# Designing a nanobody against a Flavobacteriaceae acyl carrier protein

The target, an acyl carrier protein from Flavobacteriaceae: MPEKNIQEIIQASFTKILGHDDFELKNETTAKDIDGWDSITHMMIINDIEEKLGIKFKLMDLMGLKNIEDLNHIISSKLG

The starting binder, a nanobody (VHH): QVQLVESGGGLVQPGGSLRLSCAASRSLSDFVLYGWYRQAPGKERESVASHLDFFGTEYADSVKGRFTISRDNAKNTVYLQMNSLKPEDTAVYYCTTVDSETRRFSWGQGTQVTVSS

Here is the predicted structure of the unmutated complex.
Amino acid sequence: MPEKNIQEIIQASFTKILGHDDFELKNETTAKDIDGWDSITHMMIINDIEEKLGIKFKLMDLMGLKNIEDLNHIISSKLG
Amino acid sequence: QVQLVESGGGLVQPGGSLRLSCAASRSLSDFVLYGWYRQAPGKERESVASHLDFFGTEYADSVKGRFTISRDNAKNTVYLQMNSLKPEDTAVYYCTTVDSETRRFSWGQGTQVTVSS
């Protein structure tokens, strides 16, 4: 799957779950940087990404996820 | 297959307290996340309080210091203690869980909380 398409999918999942698009998904972006991104919406976003991409993250992958760079990394490891 | 039943809502005056309960049909140890969200008429849903195993307990800024999430594992019940209630806390409150293995979300039918003088 092309990298551009993956980023569009990630953006769509955040927008869908959070209900707004007032954010940037830079590598260093964390939950503190985006309104509405909390533990509940975090799990919703992860599940939505998994559904759209047809992948399943392990809980250990999610435990280490701190920012968008980490998210991109675990997505790449599952697609790759 | 997971049923969640909320109770404890009602009508209360500003400054009052309520304790919401969420009885789960399975052991709370099955869930990586348990929490509460609410929705007021004409407003978007908002997270109120949650516990995520690898993140710990989190509260919305609007309720910090007033609300406390807790649980009783023996009764498979999650609680939300709501103190110093304000009119803006008026909403339907929903309990939610996420299964640790399947990551499936479950929600109850909600319980109404109305804060009005």

The target site includes a helical stretch carrying S39, I40, H42, M43, M44, N47 and E50, flanked by loop residues W37 and D38 at one end and K56, F57 and K58 at the other. Target A31, L59, L62 and M63 add more helical surface. Numbering is sequential along each chain, not an antibody scheme.

Every structure and binding effect here is computed, not measured. Each mutant is compared with the parent, meaning the best design so far.

## 1. L52F

Binder L52, in CDR2, rests against target S39 and M43. With phenylalanine there, predicted affinity falls sharply. The model cannot place this mutant reliably, so there are no contacts to explain the drop.

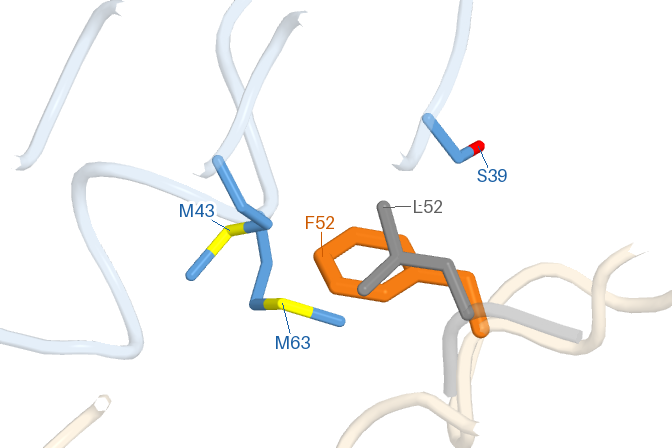
L52F beside target S39, M43 and M63, with the old side chain gray, the new one orange and target residues blue. In every panel, a dashed line is a polar contact in that particular model; the discussion ignores those that don't recur across predictions.

## 2. F105V

Binder F105, in CDR3, lies against target M43 and M44. The replacement seems to hurt predicted binding badly. No dependable pose emerges, but valine may be too short to cover methionines that an aromatic ring can span.

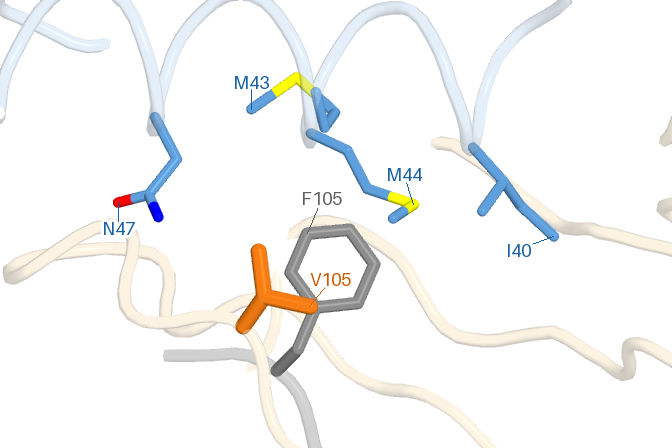
F105V with target I40, M43, M44 and N47.

## 3. F55W

Binder F55, in CDR2, only grazes target S39. This mutant is predicted to bind much more tightly and becomes the parent. W55 meets target A31, W37, S39 and H42, while binder V32 picks up target L59. The larger indole probably fills surface that phenylalanine leaves uncovered.

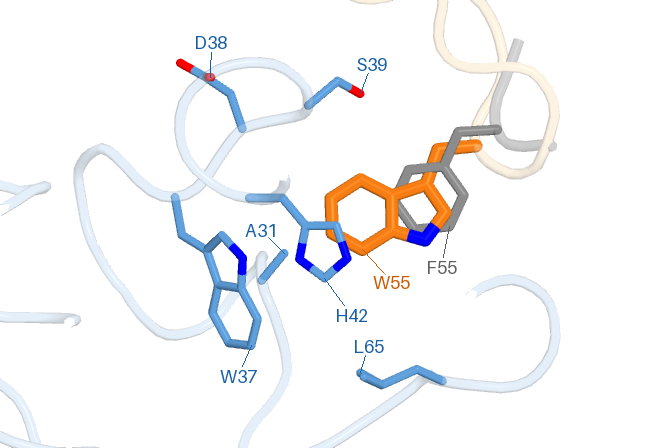
F55W with target A31, W37, S39 and H42.

## 4. R103N

Binder R103, in CDR3, touches target M43, forms a salt bridge with E50 and sits against the similarly charged K56. It also hydrogen bonds to the target F57 backbone and, through its own backbone, to target N47. The model estimates that asparagine leaves binding about unchanged, so the parent stays.

N103 keeps the M43 contact and both hydrogen bonds, and adds one to target E50. Binder F54 gains target H42 and L59, while binder V32 loses L59. Removing the repulsion from K56 may offset giving up the salt bridge.

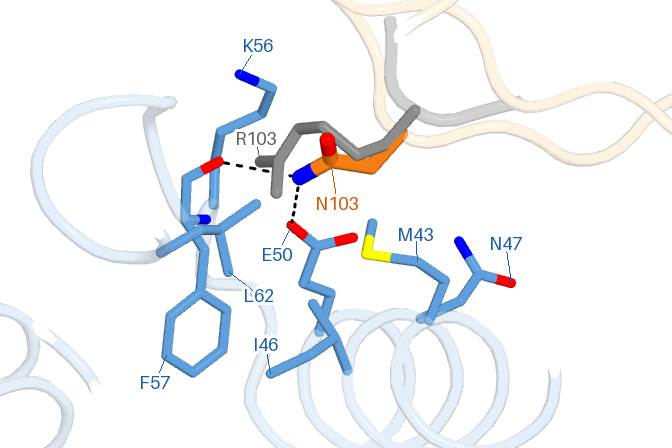
R103N with target M43, N47, E50, K56 and F57.

## 5. R103L

The same arginine, lying among target M43, E50 and K56, now becomes leucine. In the modelled complex this mutant binds more favorably, and it becomes the parent.

L103 nestles against target M43, F57, K58 and L62, keeping its backbone bond to N47. Binder F54 gains target L59 and binder F105 gains target I40, although binder E101 loses a backbone bond to target K56 and binder R104 now sits near that lysine. The likely explanation is that this largely nonpolar patch rewards hydrophobic packing more than polar side-chain bonds.

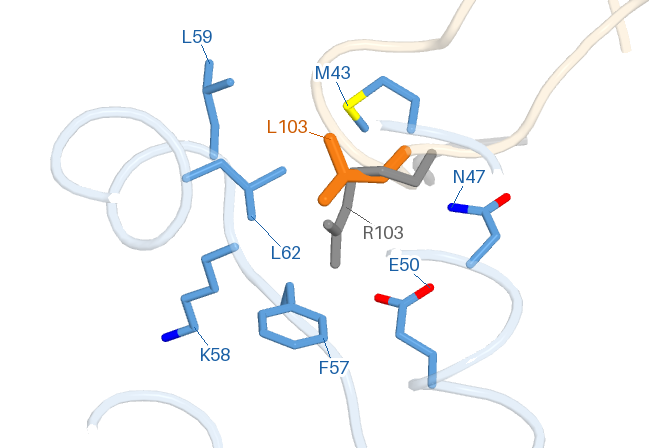
R103L with target M43, F57, K58 and L62.

## 6. L33Q

Binder L33, in CDR1, contacts target S39 and I40. The computed binding outlook for glutamine is strongly negative. Q33 only brushes I40, and a new hydrogen bond from binder S50 to target S39 does not compensate. A polar amide is probably a poor partner for isoleucine.

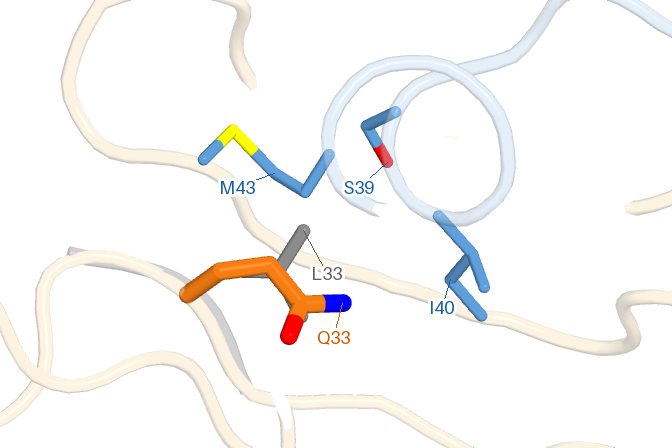
L33Q with target S39, I40 and M43.

## 7. L33V

Valine keeps binder position 33 nonpolar but shortens the side chain that meets target S39 and I40. Predicted affinity drops steeply relative to the parent. V33 touches target M43 instead, binder L52 loses M43, and binder T96 picks up target I40. Hydrophobicity alone appears insufficient without leucine's reach and shape.

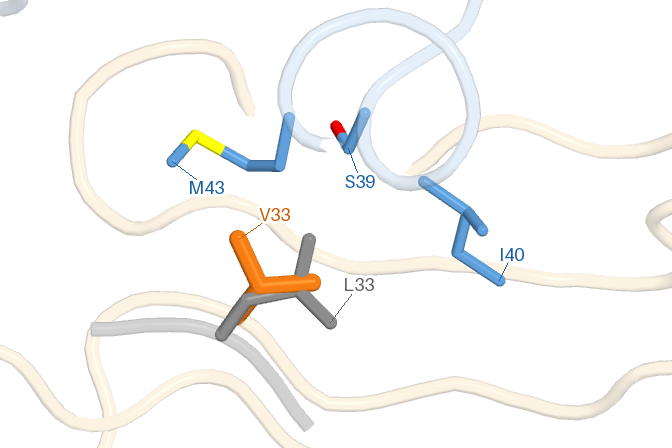
L33V with target S39, I40 and M43.

## 8. L33S

Serine puts a small hydroxyl side chain where binder L33 meets target S39 and I40. In the model, this seems to hurt binding severely. S33 makes no lasting contact, and target S39 gains a hydrogen bond from binder S50 but loses one from binder E58. The missing leucine packing is the likely cost.

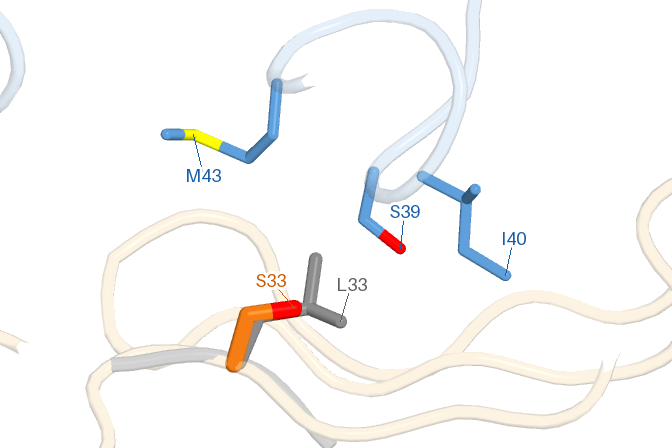
L33S with target S39, I40 and M43.

## 9. L52M

Binder L52, against target S39 and M43, becomes methionine. The prediction puts this mutant roughly on par with the parent, which is retained. M52 touches the same two residues, suggesting that a flexible hydrophobic side chain of similar size does the same job.

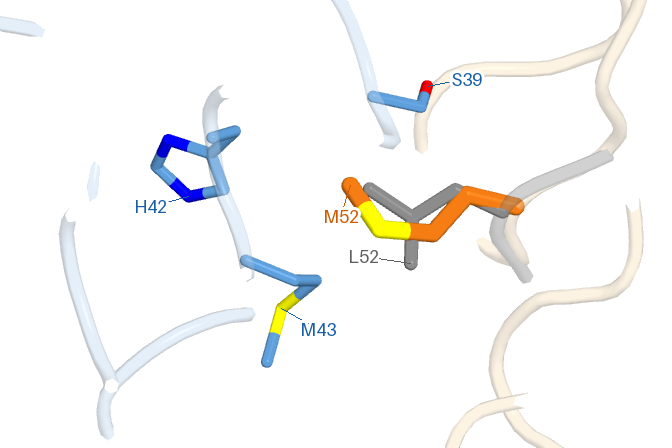
L52M with target S39, H42 and M43.

## 10. L52F

Phenylalanine again replaces binder L52 at target S39 and M43, this time in a parent carrying F55W+R103L. The model estimates that it boosts binding, and the mutant becomes the parent.

F52 keeps both contacts and adds target H42, while binder R104 gains a salt bridge with target E50. Ring packing against the histidine plausibly helps. The contrast with mutant 1 suggests that the earlier replacements let the ring fit, though neither can be singled out.

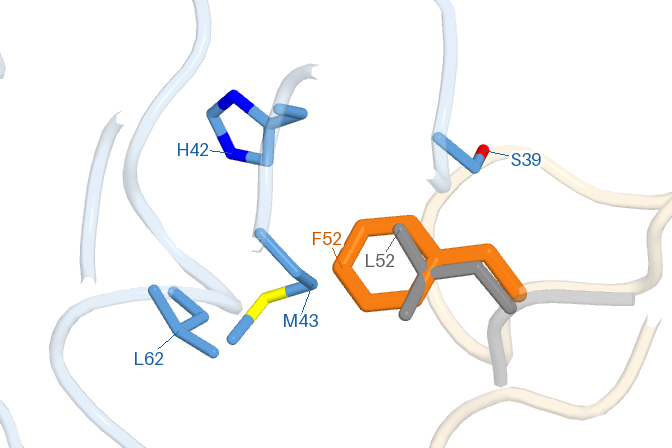
L52F with target S39, H42, M43 and L62.

## 11. V32P

Binder V32, in CDR1, leans on target L59. The proline mutant is predicted to bind less favorably than the parent. P32 still touches L59, and binder L33 and L103 gain target M43 and L59 respectively, but binder F52 loses target H42. Proline's constrained backbone may shift the loop and its neighbors.

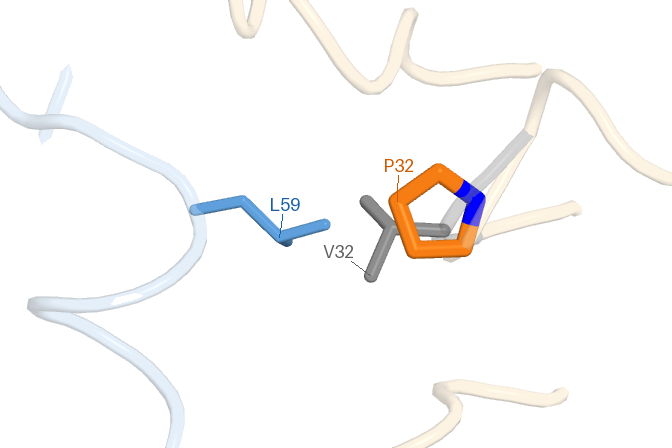
V32P with target L59.

## 12. S50V

Binder S50, in CDR2, sits against target I40. The predicted outlook for valine is negative. V50 touches the same residue, so the contacts do not explain the loss. A branched side chain may simply be crowded here.

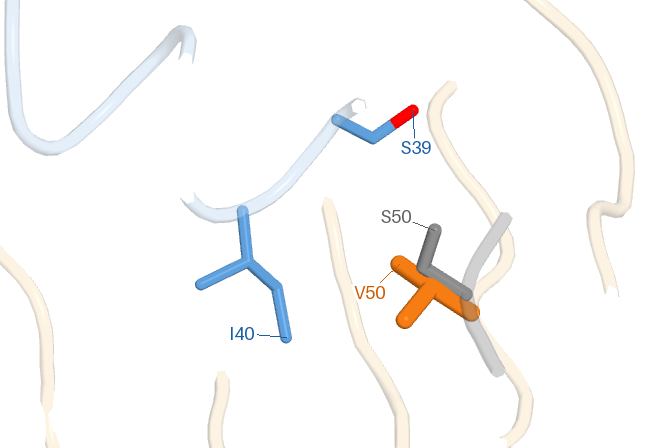
S50V with target S39 and I40.

## 13. L33W

Tryptophan replaces binder L33 at its contact with target S39 and I40. Computed affinity falls far below the parent's. There is no trustworthy pose to inspect, though the indole may be too bulky for the space leucine occupies.

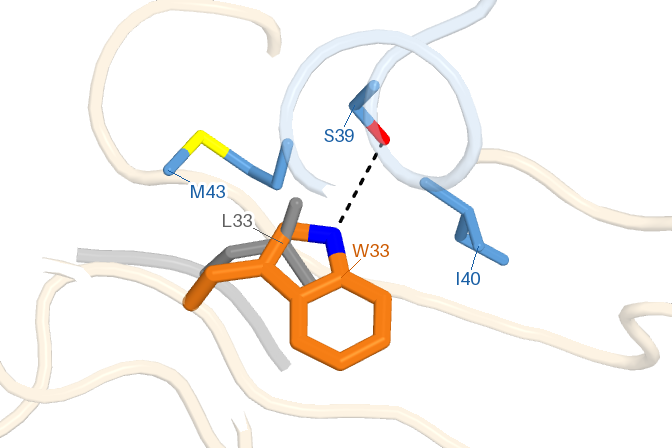
L33W with target S39, I40 and M43.

## 14. L33V

Binder L33, still on target S39 and I40, becomes valine again, now with binder F52 present. The replacement seems to hurt predicted binding. V33 only skims target M43, and F52 trades that methionine for target L62. As in mutant 7, the shorter side chain appears to unsettle binder position 52 as well as losing its own contacts.

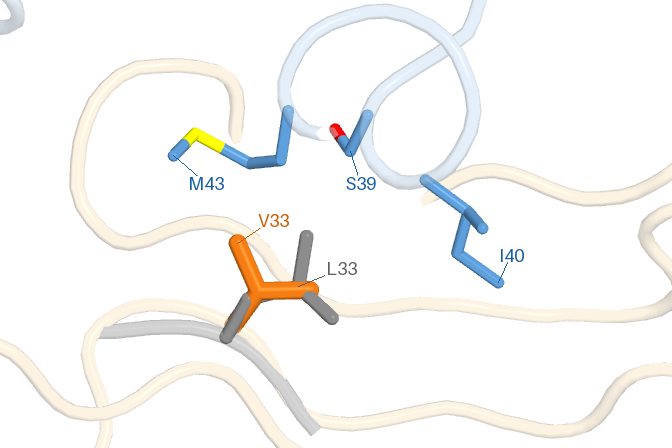
L33V with target S39, I40 and M43.

## 15. W55I

Binder W55 now spreads across target A31, W37, D38, S39 and H42. The isoleucine mutant is expected to bind more loosely than the parent. I55 retains just a glancing contact with S39, supporting the idea that this patch needs the breadth of an indole.

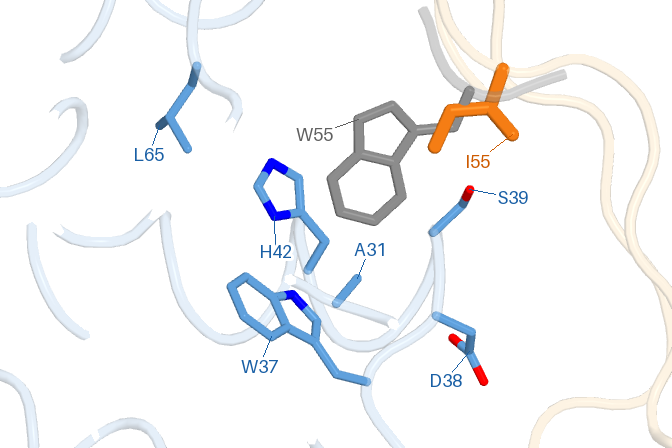
W55I with target A31, W37, D38, S39 and H42.

## 16. R104S

Binder R104, in CDR3, forms a salt bridge with target E50 but lies near the positive target K56. The model estimates little change in binding with serine, and the parent stays. S104 lightly touches target N47, while binder T102 gains a backbone hydrogen bond to K56. The lost attraction may be balanced by this bond and the relieved repulsion.

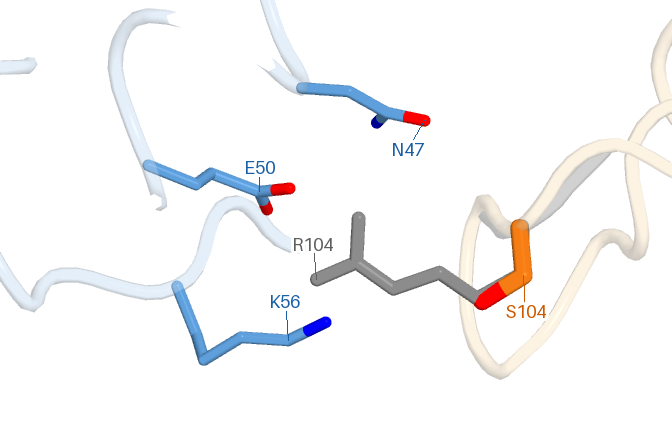
R104S with target N47, E50 and K56.

## 17. R104N

Asparagine puts a neutral amide in place of binder R104, near target E50 and K56. In the modelled complex, it binds about as favorably as the parent, which is kept. N104 grazes target N47 and K56, and the binder T102 backbone bond appears again. The charge seems to offer little net benefit.

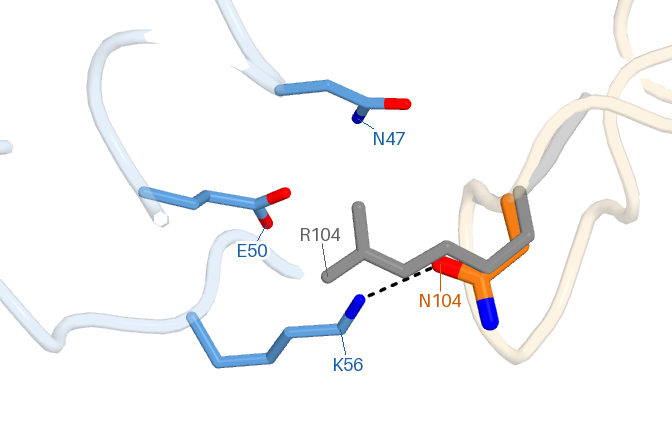
R104N with target N47, E50 and K56.

## What this target wants from a binder

The best design carries L52F+F55W+R103L. It has a confidently modelled interface and is predicted to bind far better than the starting nanobody.

Its sequence: QVQLVESGGGLVQPGGSLRLSCAASRSLSDFVLYGWYRQAPGKERESVASHFDFWGTEYADSVKGRFTISRDNAKNTVYLQMNSLKPEDTAVYYCTTVDSETLRFSWGQGTQVTVSS

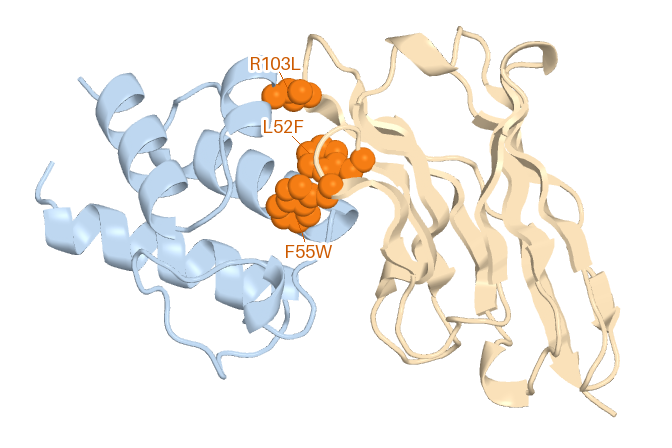
The whole final complex, with the target pale blue, the binder pale orange and the L52F+F55W+R103L side chains as orange spheres.

The predictions favor well-fitted hydrophobic coverage of the target helix from S39 to M44 and the patches beside it. In the binder's CDR2, that means tryptophan at 55 to reach target A31, W37 and H42, and phenylalanine at 52 once F55W+R103L is in place. In CDR3, they favor leucine at 103 against target M43, F57 and L62, and keeping phenylalanine at 105 over target I40, M43 and M44. In CDR1, leucine at 33 beats every alternative tried.

Binder F54 covers target L59, L62 and M63, while binder S47 and E58 hydrogen bond to target D38 and S39 respectively, though no mutant tests these positions. Binder position 104 is more forgiving, accepting serine or asparagine.

The predictions argue against polar, shorter or much bulkier side chains at binder position 33, small branched replacements for the rings at 55 and 105, proline at 32 and valine at 50. They also favor judging each replacement in its current parent, since the same phenylalanine at 52 can be costly in one background and useful in another.